# Minibinder mutants against the ribonuclease P protein component

The target is the ribonuclease P protein component from a Campylobacterales bacterium.

Target sequence: MKTTKDFNRVYKNSKTVHTSQFVLFYQADIEEYKIGIVASKKVGNAICRNRAKRLLRSHFLNHIEQLKTGYYILVAKPSLLDSDYNRITKIFFNSFNRLNTMKQ

Starting minibinder: QSSLEKGRATITDLETGKSVEMDVFSIDVDGDRVSIPLGTKEELKKLLYRNYSSSSAKFKVKSDDKEIDFEFIELNQ

A model of the two together, with the target as the first chain:
């Protein structure tokens, strides 16, 4: 197991934003886009979890051209499924700004 | 988050059913710990014998009595 170095890189180079609908984690130390999309049983059954993951994927990809490279982890919360799509778009934009992930 | 913790979990590829035990790190979500694979994407690629360049891969991550769906997407620009 050679992951102590990898854990230290994650710890040193990552930030997290918590919202009511999702958690967004960003690690800045790579020069490509890598995305993890997560749903737990708290979100619901398999149908609910798949829908939550698709919503997160859609929102992330809609912003990707404006985002810096890095490793992004998006974790669904239950309320994501009951939230207005356009409202979630605005919350993502604010979250990306809070993480300093926007280009320029 | 000062509480990032290293741990171990069983990662199961939902397409093949193959499993591996590997290190994870945890993110706090409303008081619950959510475990994310720690380590390189190359390790996952080798275990799964897959090409990740333009497609997603779906996993179950089980640590203790908790289980999450994890979808990995790798994009090149």

All structures and binding effects described here are computed, not measured.

## L4N and E67G

The starting design, as the current lead, receives two swaps: L to N at position 4 and E to G at position 67. The binder's loop residue L4 rests against target Y11, and E67, on its fifth strand, forms a salt bridge with target K41. Predicted binding is greatly reduced. The mutant has no reliable docked structure, so the loss of a hydrophobic contact and of a charge pair are both possible causes.

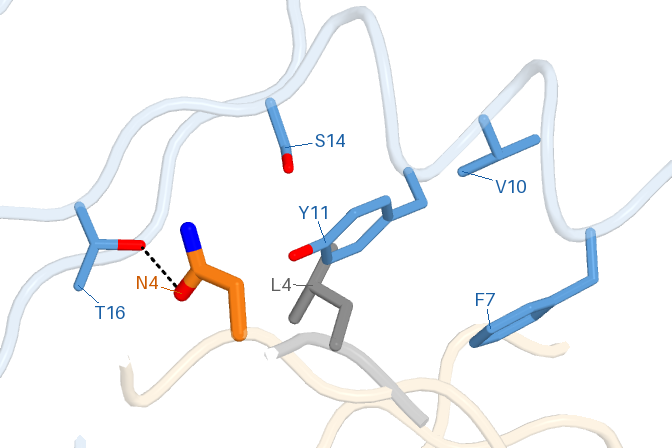
L to N at position 4 near target F7, V10 and Y11, with the old side chain gray, the new one orange and target residues blue. Only one of the repeated predictions is pictured each time, with dashes for its possible hydrogen bonds; the text counts only contacts that most of the models share.

## V29A and F70K

This mutant combines V to A at position 29 with F to K at position 70. On the binder's second strand, V29 touches target V23 and K77, while F70 on the fifth covers target G36 and V38. The pair comes out far behind in the prediction, with no trustworthy binding geometry. Shrinking one nonpolar side chain and charging another may each disrupt packing.

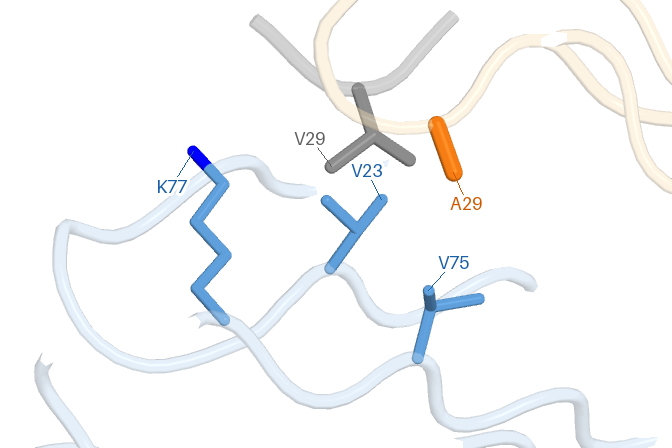
V to A at position 29, with target V23, V75 and K77.

## F25R and E71R

The swaps are F to R at position 25 and E to R at position 71. Binder F25 lies against target F7 and V10. Binder E71 makes a backbone hydrogen bond with target I37 and a salt bridge with R57. Predicted affinity is much lower, and the mode of binding is uncertain. Plausibly, one arginine suits the hydrophobic patch poorly and the other repels target R57.

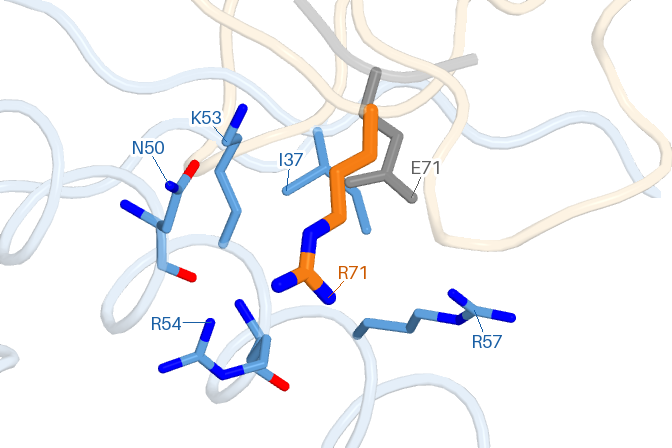
E to R at position 71, laid onto the earlier design's pose, with target I37, K53 and R57.

## E5M and D69Y

E to M at position 5 accompanies D to Y at position 69. Binder E5 has no consistent target contact, whereas D69 pairs its backbone with target A39 and forms salt bridges with R49 and K53. The mutant ranks lower. M5 only grazes target F7, and Y69 keeps the backbone bond and leans on target K41 and R49. Losing the salt bridges is the likelier cause, although the swaps are not separated.

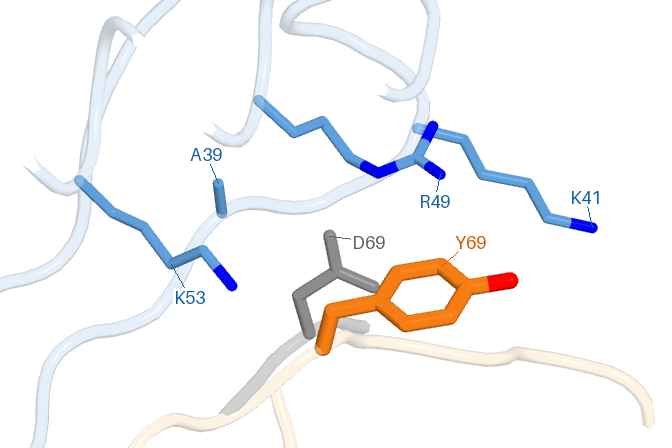
D to Y at position 69, with target A39, K41, R49 and K53.

## E67L and F72I

Here the binder's fifth strand takes E to L at position 67 and F to I at position 72. The old glutamate pairs with target K41, and the phenylalanine lies along target K34. Together the swaps are predicted to impair binding severely. L67 touches K41 without a complementary charge, and I72 merely brushes target I35. Binder F25 also shifts from target F7 and V10 to I73, suggesting a wider rearrangement.

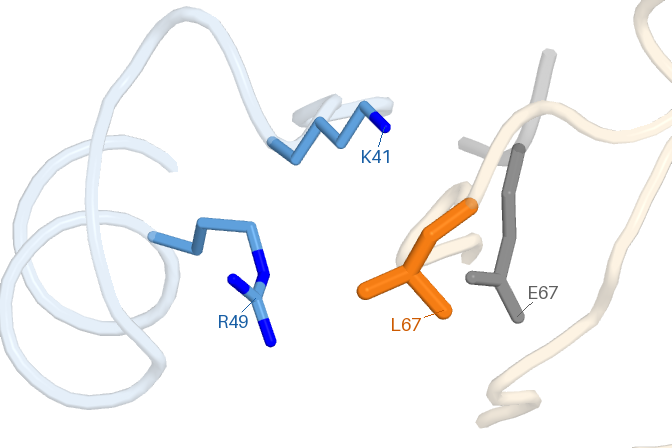
E to L at position 67, with target K41 and R49.

## L4E

A single swap, L to E at position 4, changes the binder residue beside target Y11. Predicted binding is reduced. E4 still reaches Y11, but binder F25 loses target V10, and binder D32 loses its salt bridge with target K42. A carboxylate is probably a poorer neighbor than leucine for this aromatic surface.

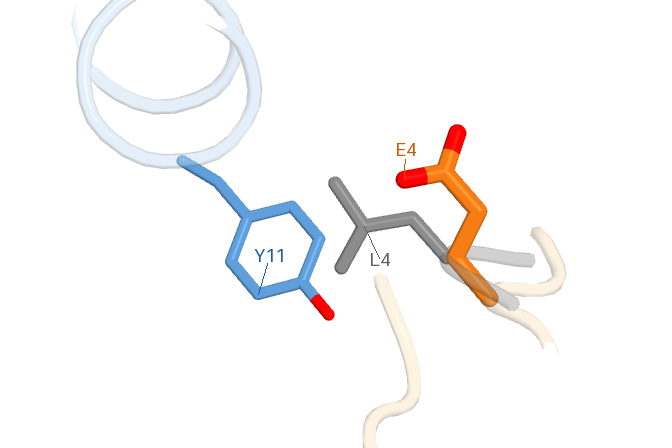
L to E at position 4 beside target Y11, with the old binder laid onto the new pose.

## E71H

E to H at position 71 replaces the binder side chain that pairs with target R57. This mutant ranks far lower. The backbone bond to target I37 survives, but the salt bridge does not. Histidine is bulky and mostly neutral, which likely makes it a poor partner for arginine.

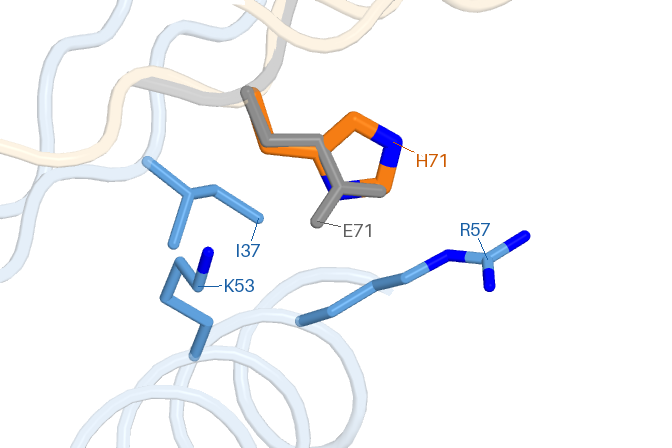
E to H at position 71, with target I37, K53 and R57.

## L38K

L to K at position 38 alters a binder loop residue that only skims target V10. The mutant comes out behind in the prediction. K38 makes faint contact with target F7 and Y11, and binder F25 loses V10. A charge at the rim of this hydrophobic patch may disturb the packing next to it.

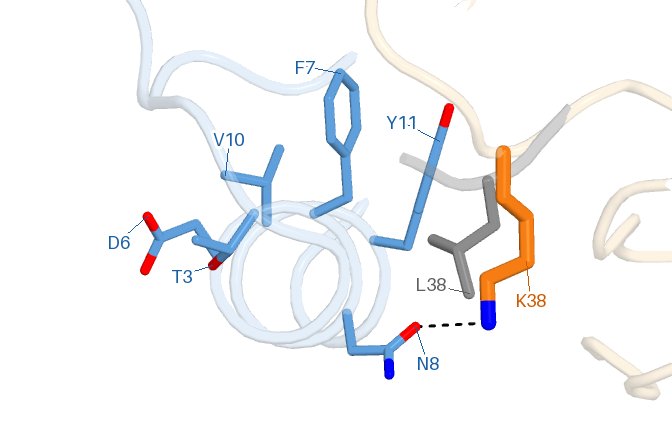
L to K at position 38, with target F7, V10 and Y11.

## E71Q

E to Q at position 71 keeps the shape of the binder's partner for target R57 while removing its charge. Predicted affinity is lower, though the drop is smaller than with histidine. Q71 retains the backbone bond to target I37 and lacks the salt bridge. The negative charge itself appears to matter, with glutamine's similar shape perhaps limiting the cost.

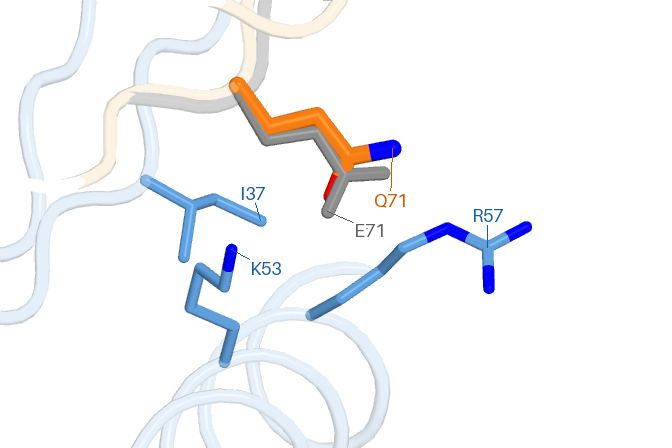
E to Q at position 71, with target I37, K53 and R57.

## D30V

The swap D to V at position 30 affects a binder loop residue that is salt-bridged to target K77. It is predicted to impair binding. V30 still lies against the lysine, suggesting that nonpolar contact cannot replace the charge pair.

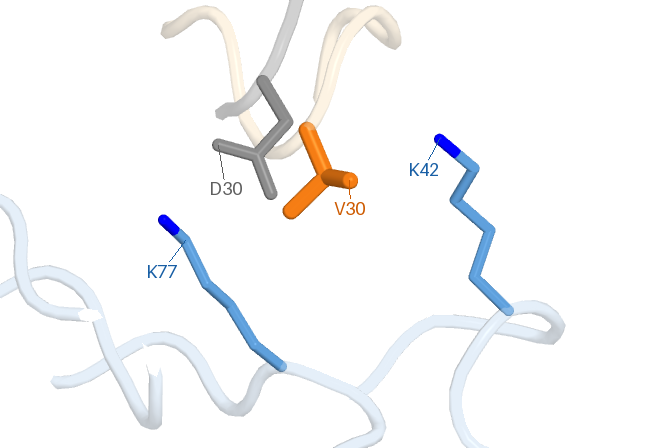
D to V at position 30, with target K42 and K77.

## L4V

L to V at position 4 shortens the binder side chain on target Y11 while keeping it hydrophobic. The mutant ranks lower. V4 holds on to Y11 and binder L38 joins it there, but binder F25 loses target F7. Leucine's reach, as well as its hydrophobicity, may help organize this cluster.

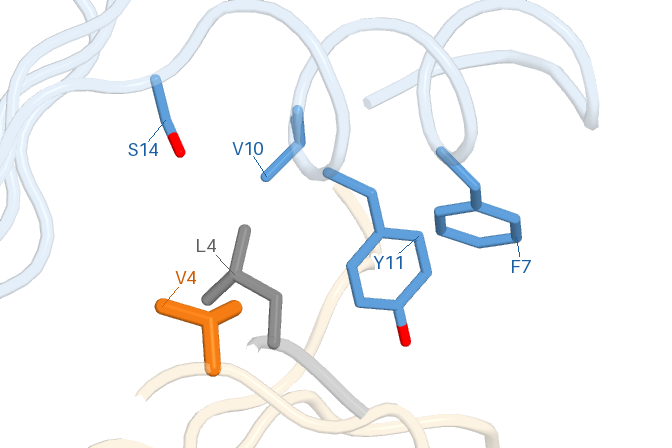
L to V at position 4, with target F7, V10 and Y11.

## D69E

D to E at position 69 lengthens the binder's acidic side chain between target R49 and K53, next to its backbone bond with A39. Predicted binding is reduced. E69 retains only the salt bridge with K53. Keeping the charge is apparently not enough, and the shorter aspartate seems to satisfy the backbone and the basic residues at once.

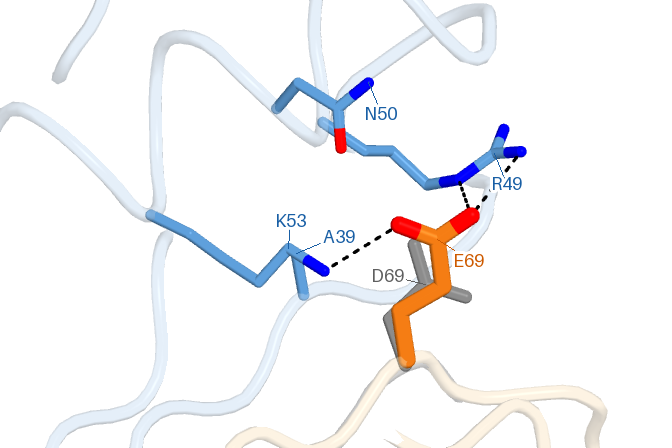
D to E at position 69, with target A39, R49 and K53.

## E5V and D23R

This mutant pairs E to V at position 5 with D to R at position 23. Binder E5 has no lasting target partner, and D23 hydrogen-bonds to target T3. The combination comes out behind in the prediction. V5 also stays clear of the target, while R23 touches target M1 and bonds to T4 instead. Both swaps make the binder more positive, which may be unfavorable against a basic target, but the contacts give no clear explanation.

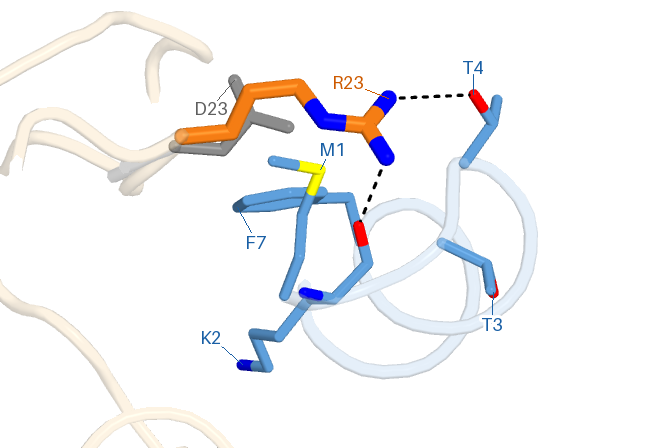
D to R at position 23, with target M1, T3 and T4.

## L4F and Q77D

L to F at position 4 comes with Q to D at position 77. Binder L4 contacts target Y11, and the terminal Q77 both touches and hydrogen-bonds to target Y33. Predicted affinity is much lower. The new residues keep the same neighbors, but the hydrogen bond to Y33 disappears, as do binder I27's contact with target F25 and binder D32's salt bridge with target K42. The larger ring may displace nearby packing, though either swap could be responsible.

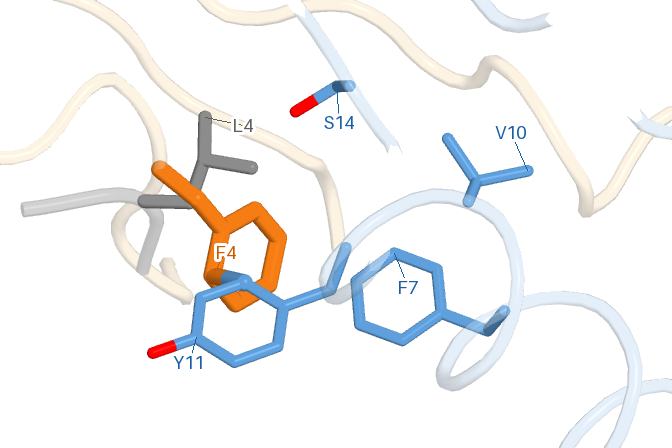
L to F at position 4, with target F7, V10 and Y11.

## E67W and I73W

The swaps are E to W at position 67 and I to W at position 73. Binder E67 pairs with target K41, while I73 bonds to the backbone of target I35 and nestles against I35 and R57. The mutant ranks far lower and yields no dependable complex. Tryptophan may be too large at position 73, and the K41 charge pair is also sacrificed.

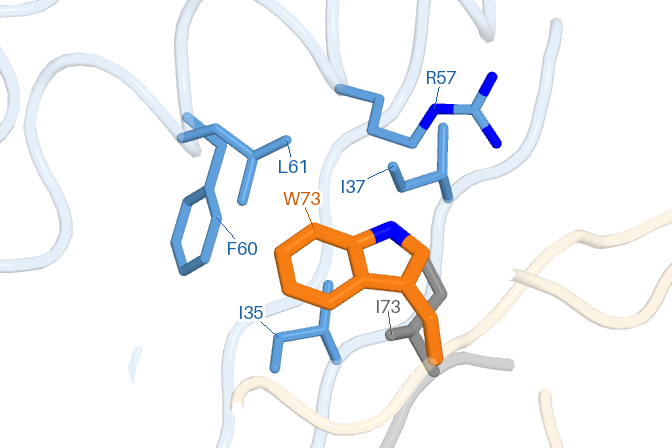
I to W at position 73, with target I35, R57, F60 and L61.

## I68V

I to V at position 68 trims a side chain on the binder's fifth strand that touches target V38 and S40. Predicted binding is improved, and this mutant becomes the current lead. V68 has the same partners, so the contacts do not explain the gain. Valine may simply fit more easily while retaining the β-branching that suits a strand.

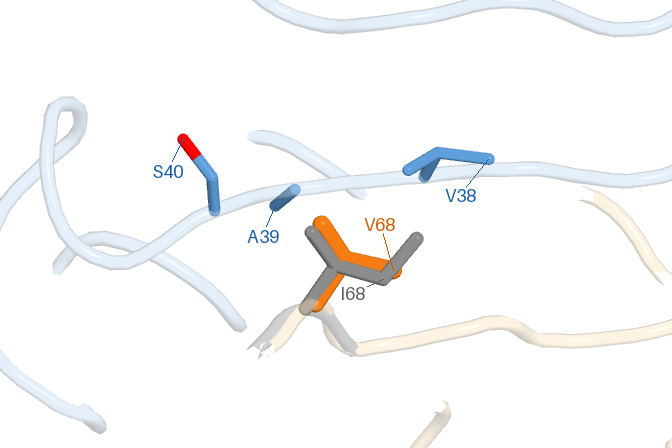
I to V at position 68, with target V38, A39 and S40.

## F25M and D32E

With V68 in place, the binder takes F to M at position 25 and D to E at position 32. In the current lead, binder F25 contacts target F7, V10 and F25, and binder D32 forms a salt bridge with target K42. The mutant comes out ahead in the prediction, and both swaps are kept.

M25 contacts target V10, F25 and Y71. Binder E32 hydrogen-bonds to target S40 and still touches K42, without the salt bridge. Binder L38, G39 and L44 gain contacts with target V10, Q27 and K34, respectively, while binder F72 loses target Y71. Flexible methionine may let the surfaces settle closer, and glutamate's length may bring S40 within reach, but neither swap can be credited alone.

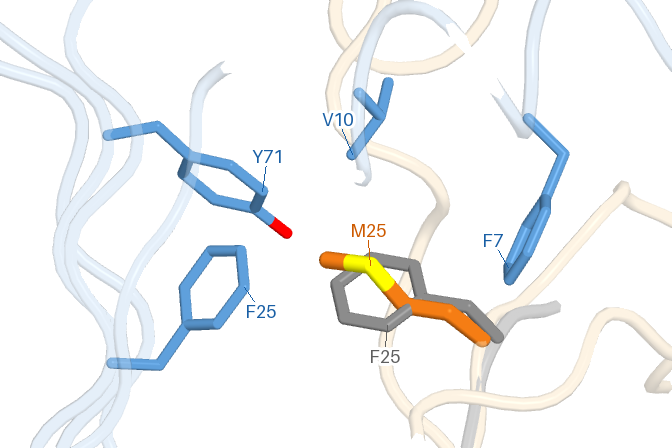
F to M at position 25, with target F7, V10, F25 and Y71.

## What the predictions favor

The best design carries I to V at position 68, F to M at position 25 and D to E at position 32. It ranks far higher than the starting design, and its interface is modelled with confidence.

Final minibinder: QSSLEKGRATITDLETGKSVEMDVMSIDVDGERVSIPLGTKEELKKLLYRNYSSSSAKFKVKSDDKEVDFEFIELNQ

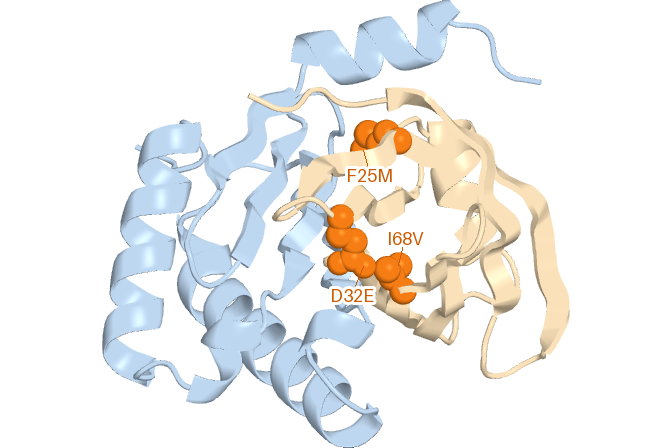
The final complex, with the target pale blue, the binder pale orange and side chains that differ from the start as orange spheres.

The modelled interface centers on strand pairing, with the backbones of binder D69, E71, I73 and L75 bonded to target A39, I37, I35 and Y33. The predictions favor acidic side chains facing the target's basic residues: aspartate specifically at position 69 for R49 and K53, glutamate at 71 for R57, and aspartate at 30 for K77.

Nonpolar packing appears to call for a close fit. Leucine is preferred at binder position 4 and valine at 68, and methionine at 25 is favored in combination with glutamate at 32. Binder V29, E67, F70, F72 and I73 are sensible to retain, although they are changed only in double mutants. The predictions argue against neutralizing the acids at positions 30, 69 and 71, lengthening D69, or placing charge beside the hydrophobic patch formed by target F7, V10 and Y11.